Engineer: The target is cytochrome c oxidase assembly factor 5 from a fungus of uncertain classification, possibly just one domain of it: MPSCDEIRTELIECVQKSPCMTEHRYTMQQCMEKDNLPLITEECMAIKKSFGDCKRSLLNMRYRFRGVKSQNT

The binder is a nanobody, starting from this sequence: EVQLVESGGGLVQAGGSLRLFCAASGFDIYLWAVAWLRQAPGKRREWVAYIDTLDRITYADSVRDRFTISRDNAKNTVSLQMNSLKPEDTAIYFCAAAFLQLLKNPGDEGGYNYWGQGTQVTVSS

A model of the two together, with the target as the first chain:
Amino acid sequence: MPSCDEIRTELIECVQKSPCMTEHRYTMQQCMEKDNLPLITEECMAIKKSFGDCKRSLLNMRYRFRGVKSQNT
Amino acid sequence: EVQLVESGGGLVQAGGSLRLFCAASGFDIYLWAVAWLRQAPGKRREWVAYIDTLDRITYADSVRDRFTISRDNAKNTVSLQMNSLKPEDTAIYFCAAAFLQLLKNPGDEGGYNYWGQGTQVTVSS
């Protein structure tokens, strides 16, 4: 299972190869601005979503350790 | 159109508290490391608090245990809770953001892509 840092690295690599950087010559941070998100690929957008989900999952891991989910007991 | 806007500054007595907010528009703050920096009159700008892209947090020694940085991704903001304020905390406070940055030297201002205009905090004795 990839760590959130591994997903961060995948996002960087995906955006570097995207048309946003290779064709439009924007910087990586410019490619993540709202107006420029259409210039990266659907693959990069999926990785971006996965990064957000991973960070949410880190919070959920803390909940699982504190938490008594009904299925756990 | 990308902006960082600080708010929440003001005048407060020593020992008091303030909460600063850094609001991002035009981009998703959760992808960004965010720092709070401050500049007192006649001094160089110095960092005080930093939260990286993975939500790991570092504070300058001068504010450790008094200031707390936090992120609210739903509101697209980062905040700085400042407790036990002292006159030497008087400064203009800036937020700055760096894309996908992990723990690094937060004092390296060249690493920040976006900067707010600052909000004044004044602590009277």
């Amino acid at each position: 299972m990839p760590s959130c840092d591994e997903i961060r690295t995948e996002l960087i690599e995906c955006v570097q190869k995207s048309p946003c950087m290779t064709e439009h010559r924007y910087t990586m941070q410019q490619c993540m601005e709202k107006d420029n998100l259409p210039l990266i690929t659907e693959e990069c957008m999926a990785i971006k979503k996965s990064f957000g989900d991973c960070k949410r999952s880190l919070l959920n891991m803390r909940y699982r350790f504190r938490g008594v989910k009904s299925q756990n007991t | 159109e990308v902006q960082l806007v600080e708010s929440g500054g003001g005048l407060v007595q020593a020992g008091g508290s303030l909460r600063l907010f850094c609001a991002a528009s035009g981009f998703d703050i959760y992808l960004w490391a965010v720092a709070w920096l401050r500049q007192a009159p006649g001094k160089r700008r110095e960092w005080v608090a930093y939260i990286d892209t993975l939500d790991r947090i570092t504070y300058a020694d001068s504010v450790r245990d008094r200031f707390t940085i936090s992120r609210d991704n739903a509101k697209n903001t980062v905040s700085l809770q400042m407790n036990s304020l002292k006159p030497e905390d008087t400064a203009i406070y800036f937020c700055a953001a760096a894309f996908l940055q992990l723990l690094k030297n937060p004092g390296d201002e060249g690493g920040y892509n976006y900067w707010g205009q600052g909000t004044q905090v004044t602590v009277s004795s």

Where does it sit?

Analyst: On a mostly helical surface, where the target's hydrophobic Leu11, Ile12, Met28, Met32 and Phe51 lie among polar residues such as Arg8, Gln29, Glu33, Lys34, Lys48 and Lys55. Numbering is sequential along each chain, with no antibody scheme. All structures and binding outcomes here are computed rather than measured.

Engineer: The first step is p.Asp55Gly in CDR2, where the aspartate forms a salt bridge with target Lys55. What happens?

Analyst: A large predicted loss, with no reliable placement of the binder. Losing the charge pair, and perhaps loosening the loop, could explain it. The starting sequence remains the working design.

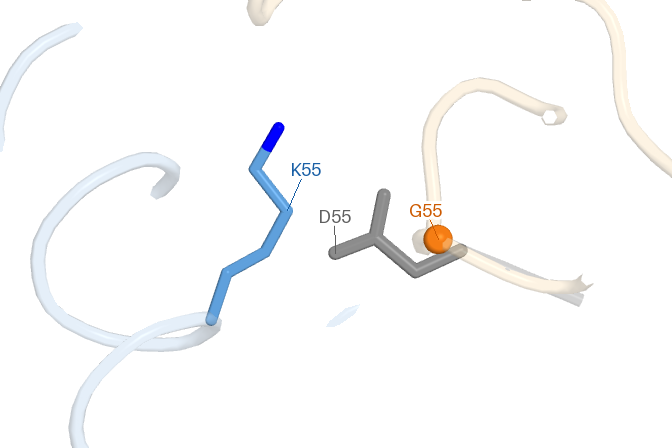
The p.Asp55Gly swap near target Lys55, with the old side chain gray, the new residue orange and the target's residues blue. In every panel, a dashed line is a polar contact in that particular model; a bond that most other predictions lack is treated as absent in the text.

Engineer: And p.Gly26Ala in CDR1? The glycine shares a backbone-to-backbone hydrogen bond with target Lys34.

Analyst: The predicted effect is neutral. The bond needs no side chain and persists. Gly26 stays.

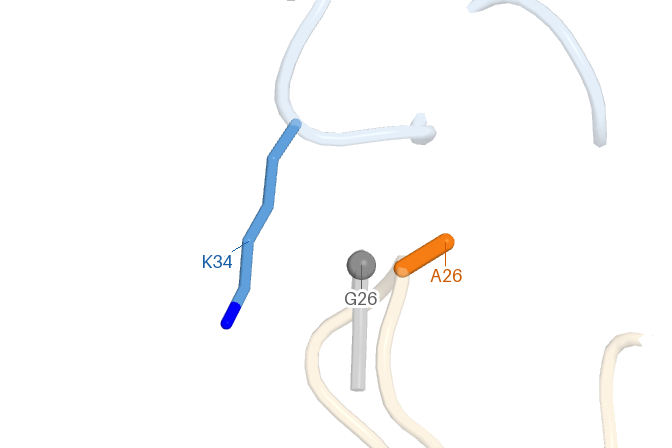
The p.Gly26Ala swap beside target Lys34.

Engineer: In CDR3, Leu100 touches target Arg8, Leu11, Ile12 and Phe51, and its backbone hydrogen-bonds to Arg8. What about p.Leu100Asp?

Analyst: Essentially no predicted change. The aspartate only grazes Arg8, while binder Tyr114 gains packing against target Glu33. The contacts don't explain why so much can go without cost. Leucine stays.

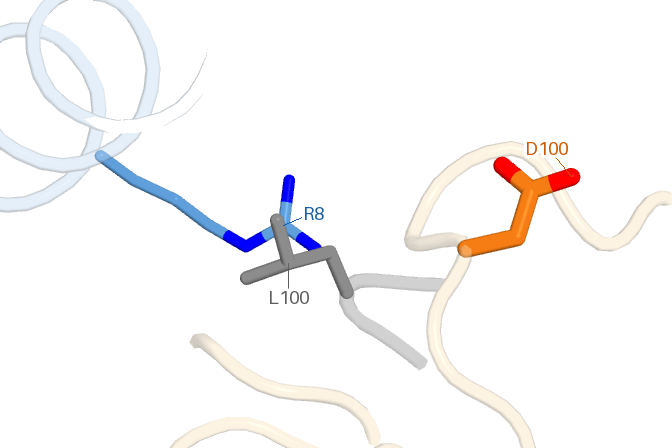
The p.Leu100Asp swap near target Arg8, with the old binder overlaid on the new pose.

Engineer: Next is p.Trp32Tyr in CDR1, where the tryptophan rests against target Gln29.

Analyst: That is expected to help, and it joins the working design. Tyrosine keeps the contact, and binder Tyr114 gains a hydrogen bond to the same glutamine, although binder Leu100 loses target Phe51. The smaller ring may let its neighbours settle around Gln29.

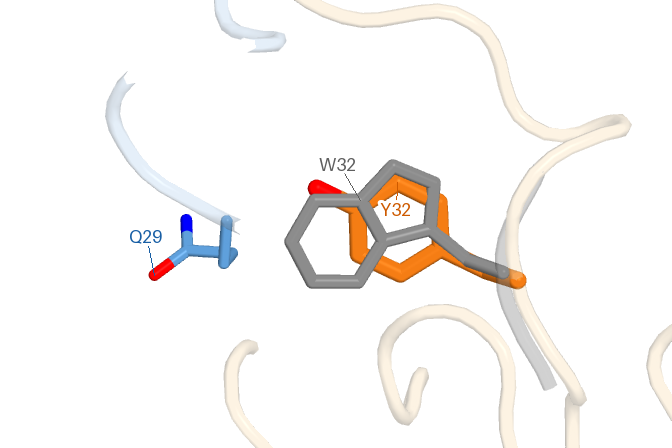
The p.Trp32Tyr swap beside target Gln29.

Engineer: What if p.Tyr32Lys replaces that ring against target Gln29?

Analyst: The predicted effect is strongly negative, and no dependable pose emerges. A flexible, charged chain probably cannot supply the flat surface that both aromatics offer. Tyr32 stays.

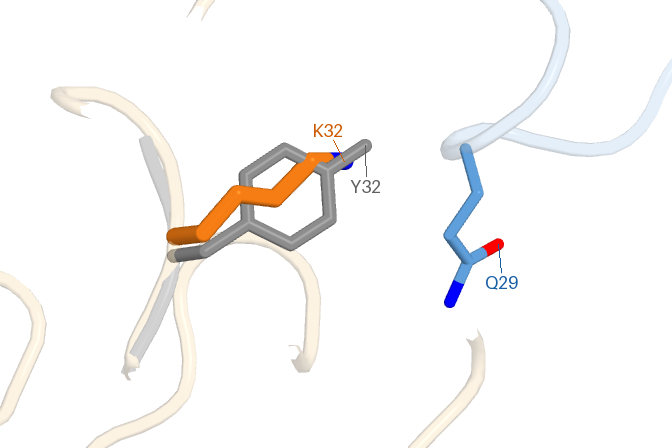
The p.Tyr32Lys swap with target Gln29.

Engineer: CDR3's Tyr114 hydrogen-bonds to target Gln29 and Glu33, and also lies against Gln29. How does p.Tyr114Gln fare?

Analyst: It is expected to hurt, so tyrosine remains. Glutamine hardly reaches either partner, which suggests that the ring's length and rigidity position the bonding group.

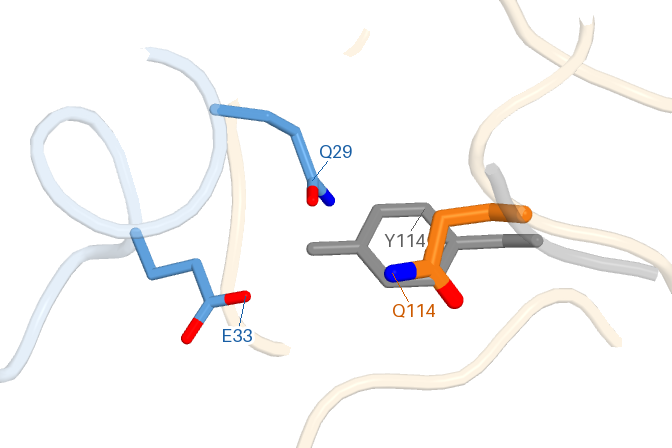
The p.Tyr114Gln swap with target Gln29 and Glu33.

Engineer: Then comes p.Phe99Leu in CDR3. The phenylalanine sits against target Met28, Gln29 and Met32.

Analyst: A large predicted gain, which is carried forward. Leucine keeps those partners. Binder Leu100 gains contact with target Leu11, and binder Leu31 trades target Met32 for Lys48. A smaller hydrophobic side chain may let the loops seat better.

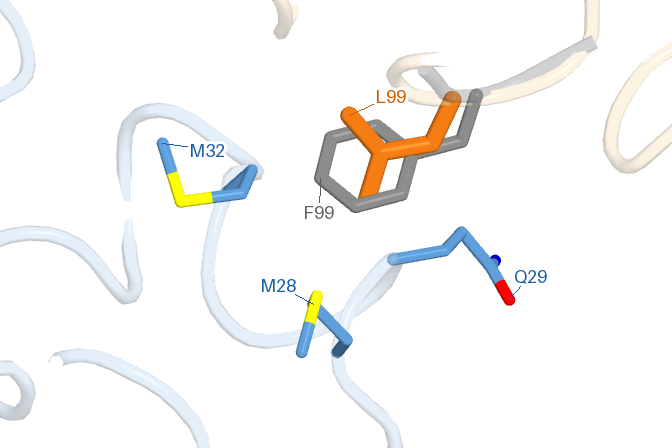
The p.Phe99Leu swap with target Met28, Gln29 and Met32.

Engineer: In CDR2, Leu54 covers target Cys4, Asp5 and Phe51. What does p.Leu54Asn do?

Analyst: It brings a large predicted loss and is dropped. Asparagine hydrogen-bonds to Asp5 but gives up the packing. Binder Asp55 also loses its salt bridge, and Leu100 its packing against target Arg8. The new polar bond apparently cannot replace a hydrophobic anchor.

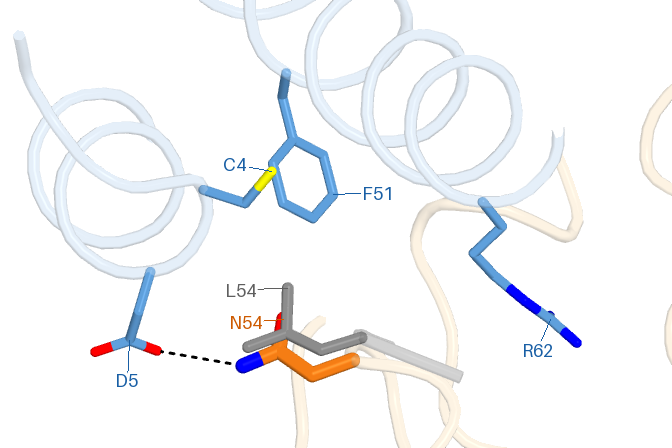
The p.Leu54Asn swap with target Cys4, Asp5, Phe51 and Arg62.

Engineer: Nearby, binder Arg56 has no consistent partner on the target. What about p.Arg56Trp?

Analyst: It is expected to hurt badly. Tryptophan meets target Arg62, but the pose shifts, separating binder Tyr30 from target Phe51 and binder Leu54 from target Asp5, and breaking the Asp55 salt bridge. The new contact seems to come at the expense of better ones. Arg56 stays.

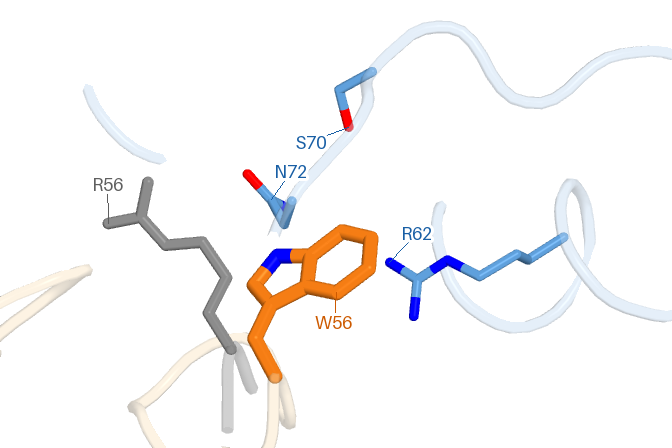
The p.Arg56Trp swap with target Arg62, Ser70 and Asn72.

Engineer: CDR1's Phe27 only brushes target Met32, Glu33 and Lys34. What follows from p.Phe27Asp?

Analyst: A large predicted loss, leaving the binder's position uncertain. Such light contacts don't explain it, but the ring may support the loop's own shape. Phenylalanine is retained.

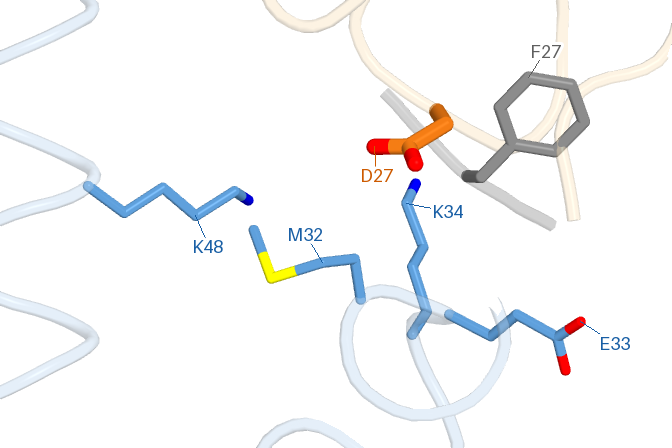
The p.Phe27Asp swap with target Met32, Glu33, Lys34 and Lys48.

Engineer: And p.Phe27Tyr, at that same lightly touching position?

Analyst: The prediction is about level, so Phe27 stays. Tyrosine skims the same residues, and binder Leu31 regains target Met32. That fits the idea that the ring is what matters.

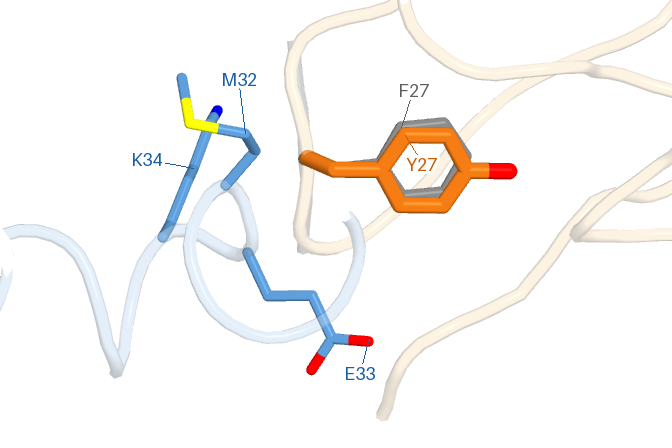
The p.Phe27Tyr swap with target Met32, Glu33 and Lys34.

Engineer: The next step is p.Asp28Lys. This CDR1 aspartate now forms salt bridges with target Lys34 and Lys48.

Analyst: The predicted effect is sharply negative, with no trustworthy pose. A positive charge between two lysines probably turns attraction into repulsion. Asp28 remains.

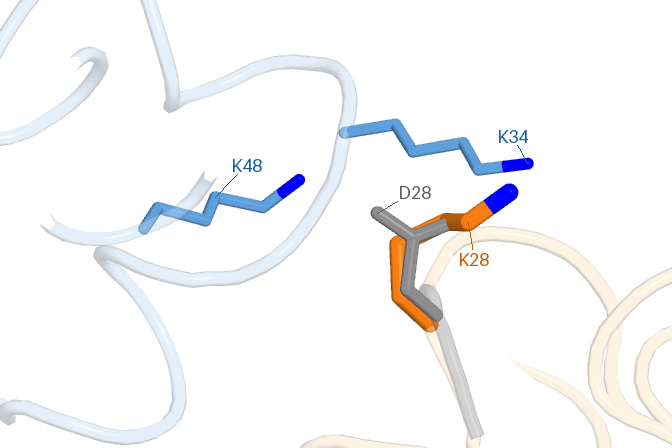
The p.Asp28Lys variant overlaid on the earlier pose, with target Lys34 and Lys48.

Engineer: Binder Leu100 now touches target Arg8, Leu11 and Ile12, with its backbone still bonded to Arg8. How about p.Leu100Ile?

Analyst: That is expected to hurt a great deal, and is set aside. Isoleucine touches Arg8 and Ile12 but loses Leu11 and the hydrogen bond. Branching next to the backbone may spoil the fit in this design.

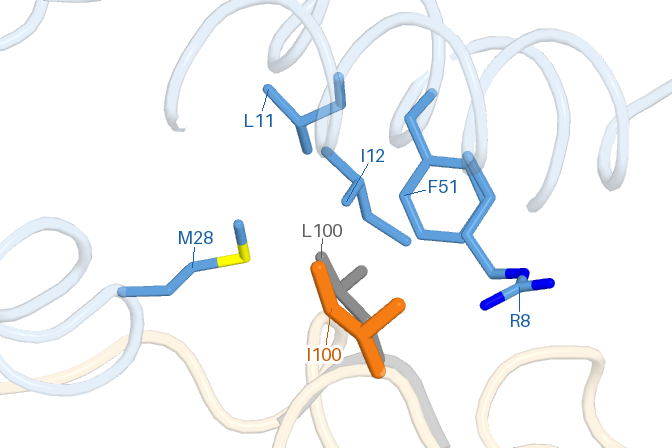
The p.Leu100Ile swap with target Arg8, Leu11, Ile12, Met28 and Phe51.

Engineer: From the same leucine and contacts, what about p.Leu100Asn?

Analyst: Another large predicted loss, without a convincing pose, so leucine stays. A polar group may suit this hydrophobic patch poorly, yet aspartate is neutral in the starting design. Perhaps the position matters more once Tyr32 and Leu99 are in place, though no step isolates that.

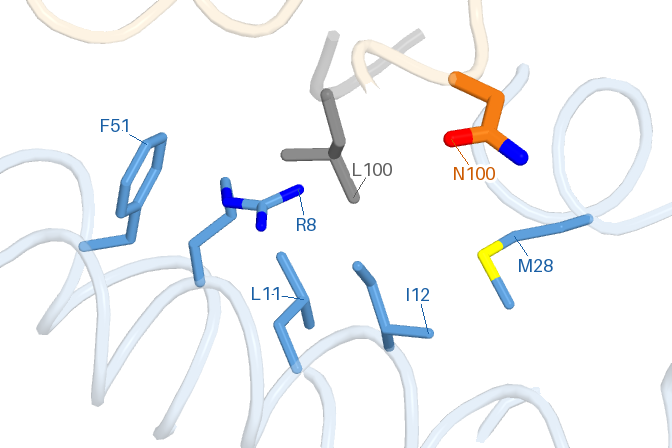
The p.Leu100Asn variant overlaid on the earlier pose, with target Arg8, Leu11, Ile12, Met28 and Phe51.

Engineer: Further along CDR3, Asn105 makes no lasting target contact. What does p.Asn105Asp change?

Analyst: Its predicted effect is negligible. Aspartate finds no steady partner either, presumably leaving its charge with little to act on. Asn105 is kept.

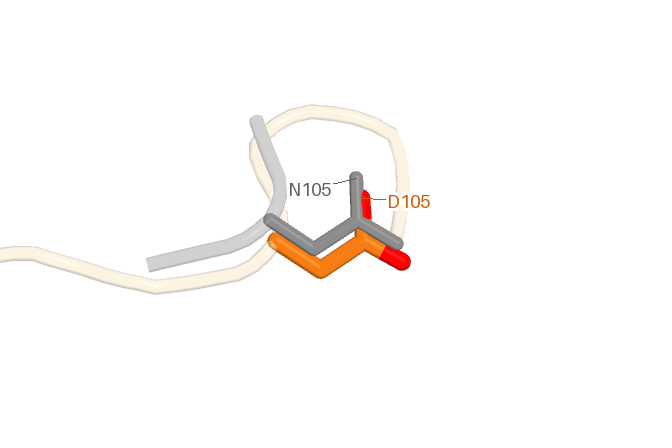
The p.Asn105Asp swap, with no target residue close enough to draw.

Engineer: Back in CDR1, p.Phe27Gln replaces the ring that grazes target Met32, Glu33 and Lys34.

Analyst: The predicted loss is large, and Phe27 remains. Glutamine lies against Met32 and hydrogen-bonds to its backbone, and binder Thr53 reaches target Arg8, but binder Tyr114 loses its bond to target Gln29. As with aspartate, the missing ring may leave the loop poorly supported, despite the added contacts.

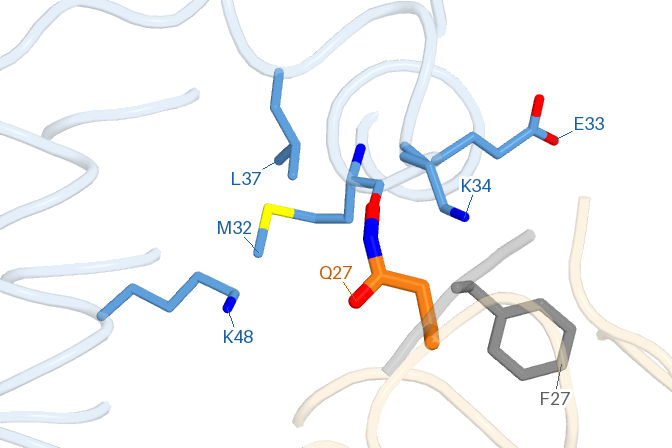
The p.Phe27Gln swap with target Met32, Glu33, Lys34, Leu37 and Lys48.

Engineer: And p.Leu100Phe, replacing the leucine against target Arg8, Leu11 and Ile12?

Analyst: The predicted effect is positive, and the working design takes it. Phenylalanine keeps the backbone bond to Arg8, though not the packing there, and spans target Leu11, Ile12, Met28 and Met32. Binder Leu31 switches from target Lys48 to Met32. The larger ring probably helps by joining both parts of the hydrophobic patch.

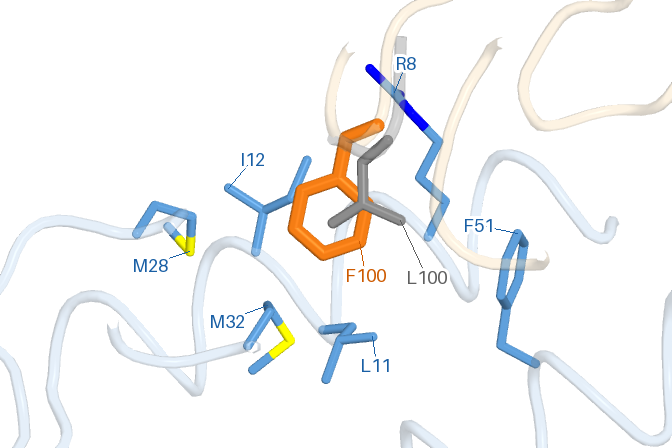
The p.Leu100Phe swap with target Arg8, Leu11, Ile12, Met28, Met32 and Phe51.

Engineer: Which design ranks best overall?

Analyst: The one carrying p.Trp32Tyr/p.Phe99Leu/p.Leu100Phe, a large predicted gain over the start, with a confidently modelled interface: EVQLVESGGGLVQAGGSLRLFCAASGFDIYLYAVAWLRQAPGKRREWVAYIDTLDRITYADSVRDRFTISRDNAKNTVSLQMNSLKPEDTAIYFCAAALFQLLKNPGDEGGYNYWGQGTQVTVSS

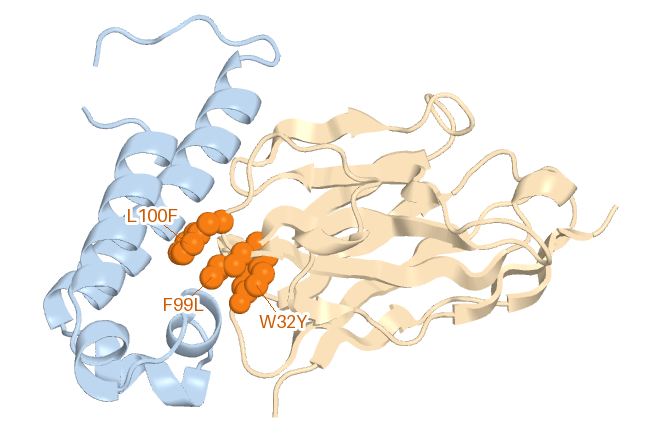
The whole final complex, with the target pale blue, the binder pale orange and the side chains that differ from the start as orange spheres.

Engineer: So what does this target want from a binder?

Analyst: The predictions favor a hydrophobic centre with carefully matched shapes: binder Leu99 against target Met28 and Met32, Phe100 reaching from those methionines to Leu11 and Ile12, and Leu54 over target Cys4 and Phe51. Around it they favor acidic side chains, with binder Asp28 facing target Lys34 and Lys48, and Asp55 facing target Lys55. They also favor binder Tyr32 and Tyr114 around target Gln29, and an aromatic ring at binder position 27.

In the binder, they argue against removing or reversing those acidic charges, trading the rings at 27, 32 or 114 for nonaromatic polar chains, and placing asparagine at 54 or 100, isoleucine at 100 or tryptophan at 56. An added contact is not expected to help if it displaces the ones that carry the interface.